The target is a DUF3237 family protein from Pseudomonadota.

Target sequence: MMFPTLDDDSARFGLRLALRLAVTLGPDEEMGACAGGLRRNYPITGGCFVGRNIRGAVIGSGADISVLRPDGICEVDALYRIRAEDGTIIVVHNHGLYDAPEFGPRGRDYLVTRPAFIAPTGQHDWLNRSLFIGTVDDIEGGVLVSCYEVHRSQAA

Starting nanobody, numbered sequentially along the chain: QVQLVESGGGLVQAGGSLRLSCTASGRTSSVYLMAWFRQAPGKERDRVSAILIFFGTTWYHDSVKGRFTISRDNAKNTVYLQMNSLKPEDTAVYYCAAADGFNPYRGRKFDYWGQGTQVTVSS

Predicted starting complex, target first:
């Protein structure tokens, strides 16, 4: 068996913005030291979102269940629901890694997530058929979540 | 509020050793991260080392790795910086810093700082 090459073919992938969510958060819930790390949760209280042929509200239930691991990596793990203006309910599960610059020599400000969706069969079920990556930015009263669909570059 | 008091600085010959101490007092139960910084005259403040209080995980600036060791004594609310094989370029005011209440959505500055302790390494 021959080793594969590590020739860089990253251009085979691209990203396209699919959804952006302004998610409001309630007061945090400090749990302290637990198995696996230091835990803190952020209740989700509401918000709004826009996307491709979809817009609506964040349902004020759910939470980010986060952990600071012993290796200094934070994991974010949010599970919640959104409601489109047409009444459709979609589950959002957004897991990510945060490598904070304040934790030592790695020095990088890295917060990248993997949002995933459960949409019912219908006009929004394209959300079930792609992988997404995301970013989370601090805003007044909560966070701004941007979700980018990962696609393959087309051959000419 | 958390108060941080450094001690252990002084004058030492190149190749020598010093041990710095930083004792935290006040509302320390949520402090999860402590660090040492240093600042030489005319230079910017550099992060030297850090430790996660609950887990003991440590980080070091490349310029001190292998020579400096950060450690903790949680019973005394104290962290230490053991500085070995000291060089004249290690001369600086050394500051202790602490953070409480981690936030996974945004970077966090250290919330509390000590007054600093002078370390001088003569050649």
């Amino acid at each position: 068996m021959m080793f594969p090459t590590l020739d860089d073919d990253s251009a085979r992938f691209g990203l396209r913005l699919a959804l952006r969510l302004a998610v409001t958060l309630g007061p945090d819930e400090e749990m302290g030291a637990c198995a696996g790390g230091l835990r803190r949760n952020y209740p989700i209280t509401g918000g709004c979102f826009v996307g491709r042929n979809i817009r609506g509200a964040v349902i004020g239930s759910g939470a980010d269940i986060s952990v600071l691991r012993p290796d200094g990596i934070c994991e974010v793990d949010a599970l919640y629901r959104i409601r489109a203006e047409d009444g459709t309910i979609i589950v959002v599960h957004n897991h990510g890694l945060y490598d904070a610059p304040e934790f030592g020599p790695r020095g990088r400000d890295y917060l990248v997530t993997r949002p995933a969706f459960i949409a019912p069969t219908g006009q929004h079920d394209w959300l079930n058929r792609s992988l997404f990556i995301g970013t989370v930015d601090d805003i007044e009263g909560g966070v701004l979540v941007s979700c980018y669909e990962v696609h393959r570059s087309q051959a000419a | 509020q958390v108060q941080l008091v450094e001690s252990g600085g002084g004058l030492v010959q190149a190749g020598g050793s010093l041990r710095l101490s930083c004792t935290a007092s006040g509302r320390t139960s949520s402090v999860y991260l402590m660090a040492w910084f240093r600042q030489a005259p005319g230079k910017e403040r550099d992060r030297v080392s850090a430790i996660l209080i609950f887990f003991g995980t440590t980080w070091y600036h490349d310029s001190v790795k292998g020579r400096f060791t950060i450690s903790r004594d949680n019973a005394k609310n104290t962290v230490y910086l053991q500085m070995n094989s000291l060089k004249p370029e290690d001369t600086a005011v050394y500051y202790c810093a602490a953070a409480d209440g981690f936030n996974p959505y945004r970077g966090r500055k250290f919330d509390y700082w000590g007054q600093g302790t002078q370390v001088t390494v003569s050649s």

All structures and binding outcomes below are computed predictions, not experimental measurements.

## Mutant 1

With F54D/N103S/G107S/D111I, the nanobody was predicted to form a more stable complex, and this became the running best. In CDR3, S103 settled against target Y42, which the asparagine had only grazed, and the backbone of S107 hydrogen-bonded to target D138. I111 reached target E102, where the aspartate had made no steady contact, so removing a negative charge may have helped. In CDR2, D54 kept the old contact with target L38. The whole pose also shifted, so no single mutation could take the credit.

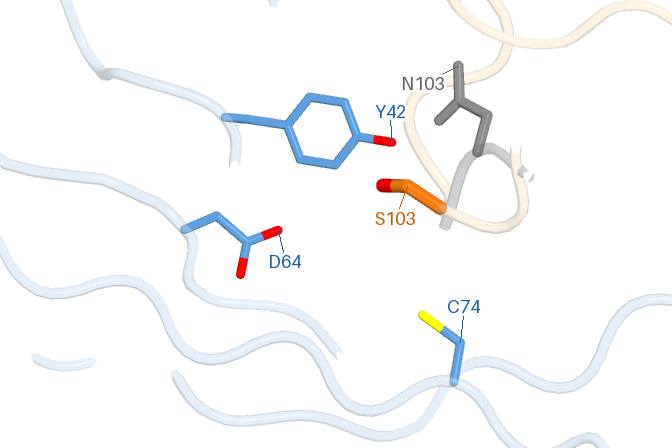
N103S near target Y42, D64 and C74, with the old side chain in gray, the new one in orange and target residues in blue. The close-ups each come from a single predicted structure, whose polar contacts are dashed; some don't hold up in repeat predictions, and the text doesn't count them.

## Mutant 2

The predicted consequence of L33A/D54E/K109D/I111D was a large loss in binding. Binder K109 had hydrogen-bonded to target Y98 and formed a salt bridge with target E102. Aspartate gave up both and put a negative charge beside that glutamate, a likely source of repulsion. D111 lost its hold on E102 too, while A33 and E54 kept their predecessors' contacts.

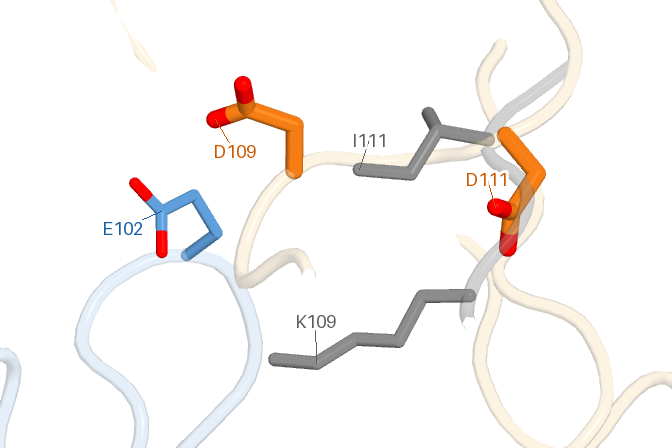
K109D and I111D near target E102, with the old binder laid onto the new pose.

## Mutant 3

Given L33A/K109R/F110K, the nanobody was expected to outperform the running best, and it took over that role. A33 in CDR1 still touched target F103, and the backbone of binder F102 gained a hydrogen bond to target Y42. Yet R109 lost the lysine's bonds to target Y98 and E102, and position 110 made no steady contact before or after. The contacts did not readily explain the gain.

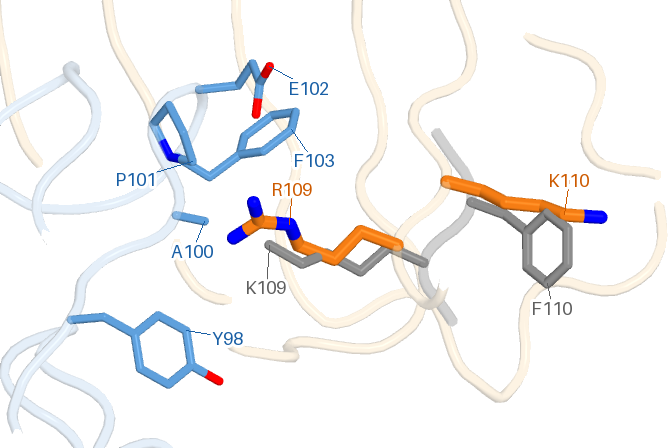
K109R and F110K with target Y98, A100, P101, E102 and F103.

## Mutant 4

For T57I/G101N/F102W, the computed effect on binding was unfavorable. In CDR2, T57 had hydrogen-bonded to the backbone of target P70, which isoleucine's side chain cannot do. In CDR3, N101 added hydrogen bonds to target D28, R40 and Y42, and W102 kept most of the phenylalanine's contacts while bonding to target S66 and Y98. However, binder positions 102 and 103 lost their hydrogen bonds to Y42, suggesting that the larger residues disturbed the loop's fit.

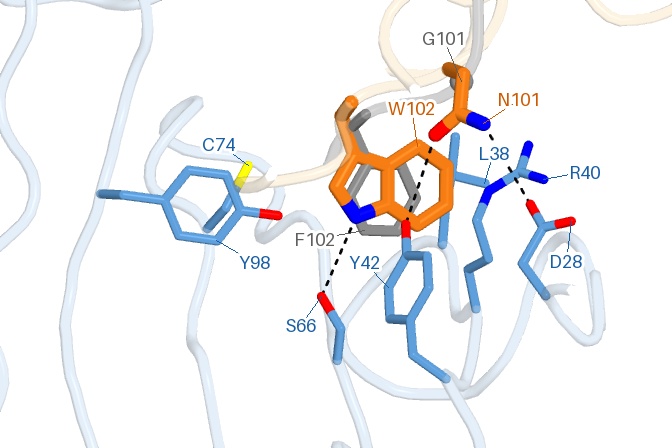
F102W and G101N among target D28, L38, R40, Y42, S66, C74 and Y98.

## Mutant 5

With W59V/P104G/R106I in place, the binder was predicted to underperform the running best. W59 in CDR2 had spread across target D71, G72, G104 and P105, whereas valine only brushed P105. Glycine at 104 gave up the proline's snug contact with target V76, Y98 and L111. I106 kept a backbone hydrogen bond to target D138 but lost the salt bridge to target D109. The loss of buried nonpolar surface was a plausible cost.

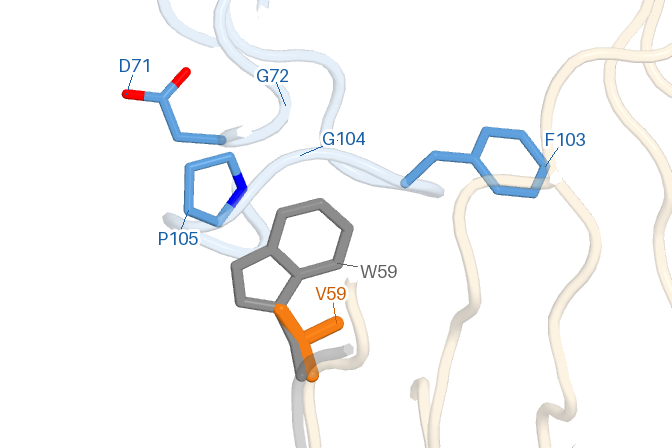
W59V beside target D71, G72, F103, G104 and P105.

## Mutant 6

Once the binder acquired A35L/P104G/R109D/I111V, the modelled complex was much less stable. Glycine again withdrew from the hydrophobic patch around target V76, and probably made CDR3 more flexible. L35 and V111 both touched target E102 but lost their predecessors' contact with target F103. Binder D109 only skimmed target P101, and the hydrogen bonds from binder F102 and S103 to target Y42 disappeared.

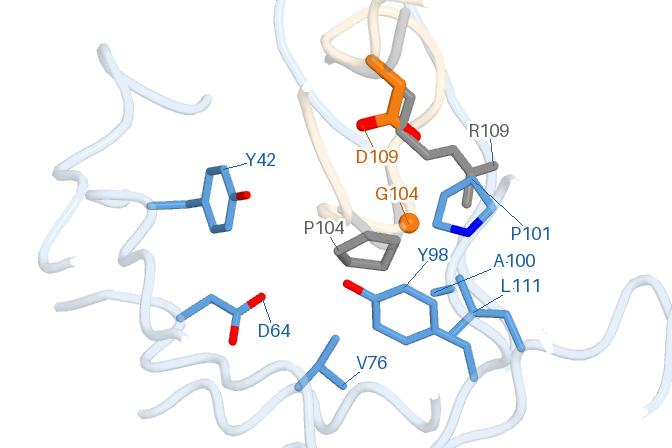
P104G and R109D with target Y42, D64, V76, Y98, A100, P101 and L111.

## Mutant 7

L52Y/A97F/R108G brought a large predicted loss in binding. Y52 reached target G72 and F103, hydrogen-bonding to the latter's backbone, but binder W59 lost contact with target G72 and G104. F97 met target E102 instead of F103, which the alanine had touched. The new rings may have crowded the space that this target loop occupied. G108 also gave up the arginine's hydrogen bond to the backbone of target G26.

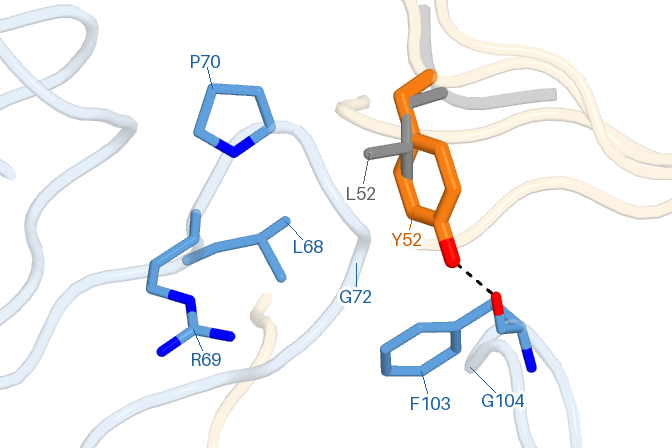
L52Y near target L68, R69, P70, G72, F103 and G104.

## Mutant 8

With I53L/A99S/R106K, the nanobody was expected to bind better than the running best, and it was carried forward. K106 lost the arginine's salt bridge to target D109, but kept the backbone hydrogen bond to target D138 and now also lay against that residue. S99 stayed small and in contact with target F103, while position 53 remained off the interface. Elsewhere, binder R47, D100 and R108 gained contacts with target E102, R40 and Y42, respectively, so the benefit may have come from a subtle reseating.

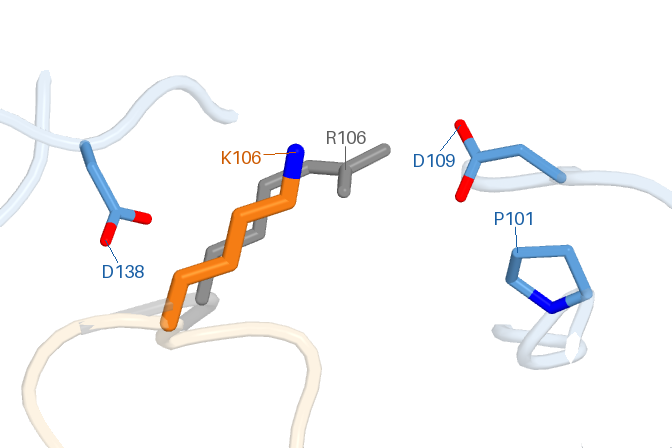
R106K with target P101, D109 and D138.

## Mutant 9

The computed verdict on D100N/F102R/P104T was unfavorable for binding. Binder F102 had nestled among target L38, R39, R40, V67, L68 and C74. Arginine found a salt bridge to target E30, but left V67 and C74 and brought a positive charge close to R40, probably a poor trade in this partly nonpolar site. N100 and T104 preserved the earlier contacts at their positions.

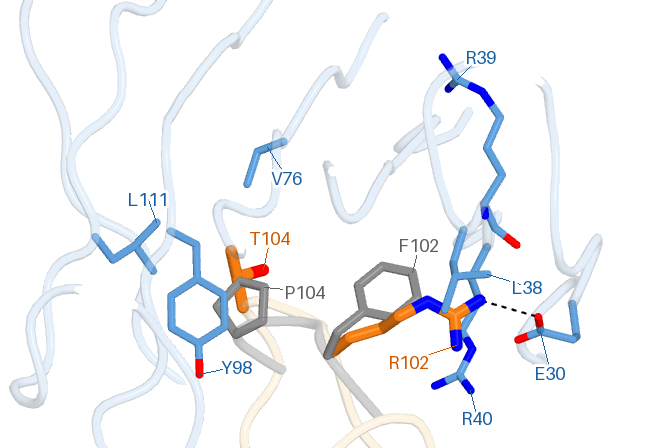
F102R and P104T with target E30, L38, R39, R40, V76, Y98 and L111.

## Mutant 10

Carrying S99P/G101D/K106R/I111D, the binder fell short of the running best in the prediction. D101 gained a salt bridge to target R40 and a hydrogen bond to target Y42, and P99 still touched target F103. However, R106 lost the lysine's grip on target D138, and D111 replaced isoleucine's contacts with target E102 and F103 with a like charge near E102. Those costs apparently outweighed the new bonds.

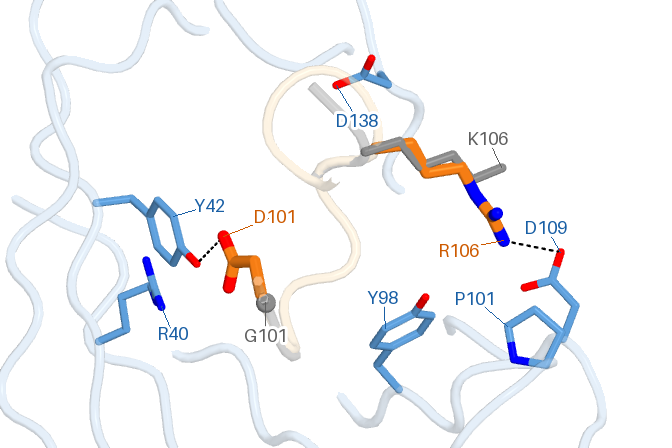
K106R and G101D with target R40, Y42, Y98, P101, D109 and D138.

## Mutant 11

F55L/G101Y/I111V was predicted to make the complex far less stable. In CDR2, F55 had covered target G37, L38 and P70; leucine kept L38 and reached L68 but left the other two. Y101 added contacts with target D28, R40 and Y42, while neighboring binder D100 lost its backbone hydrogen bond to R40. V111 kept isoleucine's partners. As with asparagine and aspartate, new contacts at 101 came without a net gain, hinting that glycine suited the loop's shape.

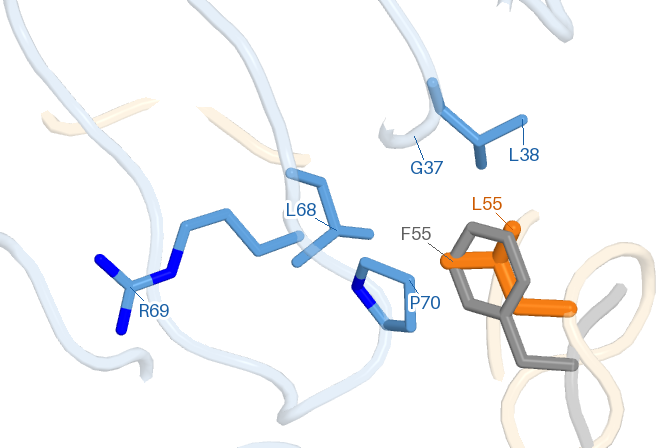
F55L beside target G37, L38, L68, R69 and P70.

## Mutant 12

The computed result of A33P/A35V/P104L/R109H was a steep drop in binding. P33 and V35 still touched target F103, L104 extended the proline's contacts to target V136, and H109 exchanged a hydrogen bond with target Y98 for one with target Y42. These local changes did little to explain the drop. Binder F37 lost target E102, though, and binder W59 lost target D71 and F103, so extra bulk may have displaced the target's E102–F103 loop.

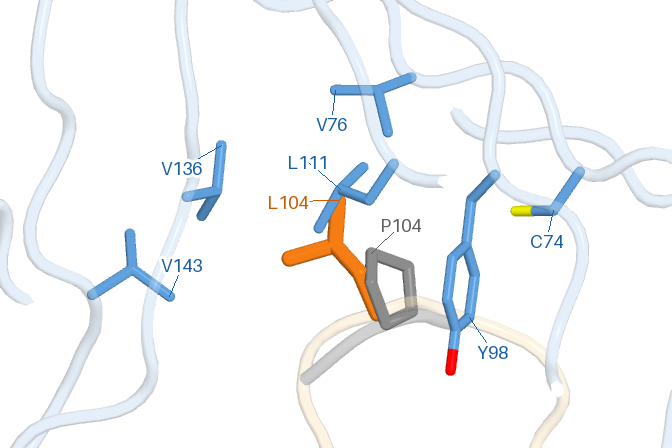
P104L among target C74, V76, Y98, L111, V136 and V143.

## Mutant 13

Against S99L/K106R/S107G/I111D, the running best was expected to be much the better binder. L99 touched target E102 rather than F103, D111 lost both residues, and binder W59 slipped off target F103 and G104. G107 dropped the serine's backbone hydrogen bond to target D138. R106 held D138 and regained its salt bridge to target D109, but that evidently could not offset the losses.

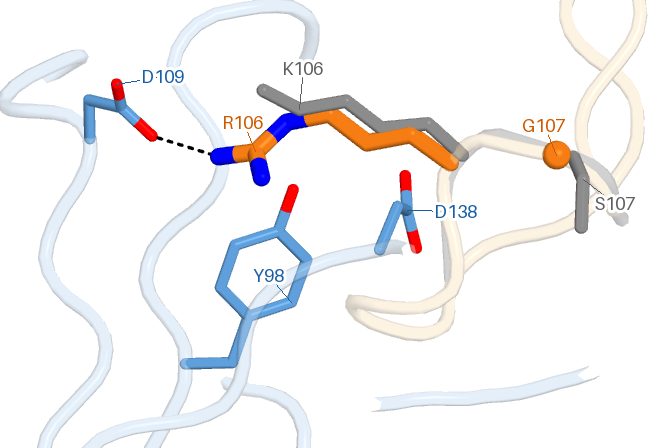
K106R and S107G with target Y98, D109 and D138.

## Mutant 14

D54N/F55K/F102L was judged strongly unfavorable for predicted binding. N54 stayed against target L38, but both aromatic rings around that leucine were gone. K55 made only glancing contact with target P70. L102 kept target L68 and touched target F103, abandoning L38, R39, R40, V67 and C74. Neither a flexible charged chain nor a smaller aliphatic one seemed able to replace phenylalanine's flat face.

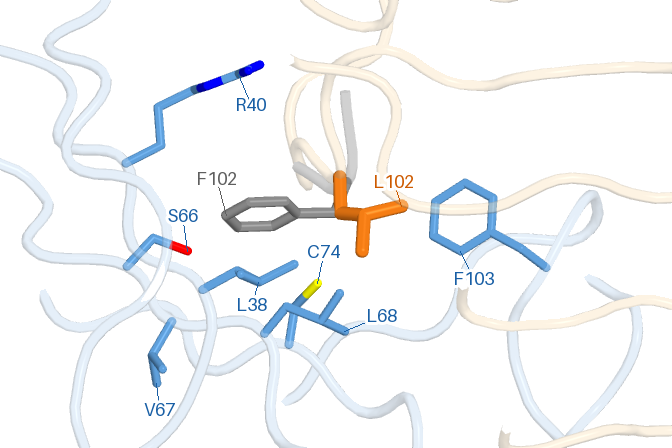
F102L with target L38, R40, S66, V67, L68, C74 and F103.

## Mutant 15

With D100Q/P104L/R109G, the modelled binder fell far behind the running best. Q100 lost the backbone hydrogen bond to target R40, and G109 lost the arginine's hydrogen bond to target Y98. L104 touched target V76 and Y98 but no longer L111. Leucine is amply hydrophobic, so its second appearance in a weaker design suggested that proline's compact, rigid ring also mattered.

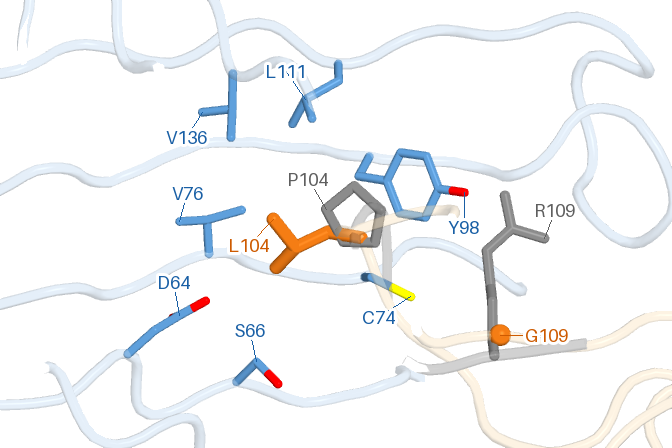
P104L and R109G with target D64, S66, C74, V76, Y98, L111 and V136.

## Mutant 16

After A33R/D100P/R109K, the complex was predicted to be much less stable. R33 reached target L68 as well as F103, while binder Y32 lost L68 and binder W59 lost F103. A long, charged side chain may have intruded on this nonpolar area. P100 kept the backbone hydrogen bond to target R40 but probably constrained the loop, and K109 traded the bond to target Y98 for a salt bridge with target E102.

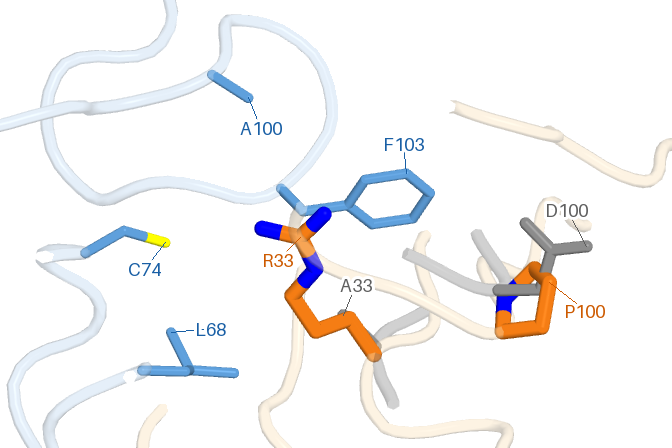
A33R and D100P with target L68, C74, A100 and F103.

## What the predictions favor

Mutant 8 was the best overall, carrying L33A/I53L/F54D/A99S/N103S/R106K/G107S/K109R/F110K/D111I. It was predicted to bind far better than the starting nanobody, with a confidently modelled interface.

Final sequence: QVQLVESGGGLVQAGGSLRLSCTASGRTSSVYAMAWFRQAPGKERDRVSAILLDFGTTWYHDSVKGRFTISRDNAKNTVYLQMNSLKPEDTAVYYCAASDGFSPYKSRRKIYWGQGTQVTVSS

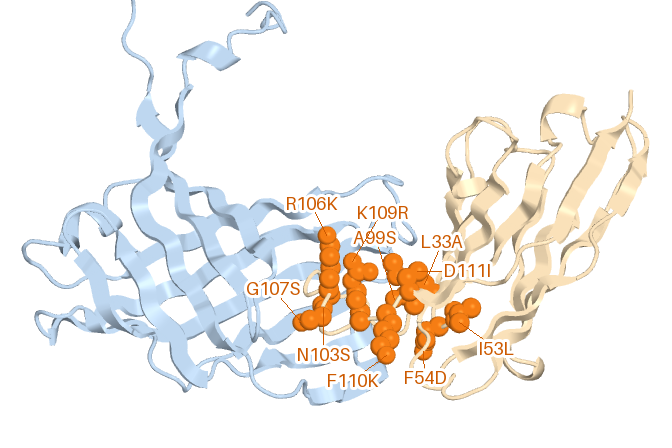
The final complex, with the target in pale blue, the binder in pale orange and side chains that differ from the start as orange spheres.

Because mutations always came in groups, preferences at single positions are inferences. The predictions favor a CDR3 that lies along the target's strands, with binder F102 between target L38, R40, L68 and C74, a flexible G101 before it, and a compact P104 against target V76, Y98 and L111. Around this core, binder S103, Y105 and R109 hydrogen-bond to target Y42, D64 and Y98, respectively, while the backbones of K106 and S107 hold target D138. In CDR2, they favor aromatic F55 and W59 on either side of the target's P70 turn, with T57 bonding to its backbone.

The target's E102–F103 loop appears to want room: small residues at binder positions 33, 35, 97 and 99, with isoleucine at 111 alongside and framework R47 bonding to the loop's backbone. The predictions argue against crowding that space, placing acids at binder 109 or 111 near target E102, putting a positive charge at binder 102 beside target R40, and giving up the rings at binder 55, 59, 102 or 104, even in exchange for new hydrogen bonds or salt bridges.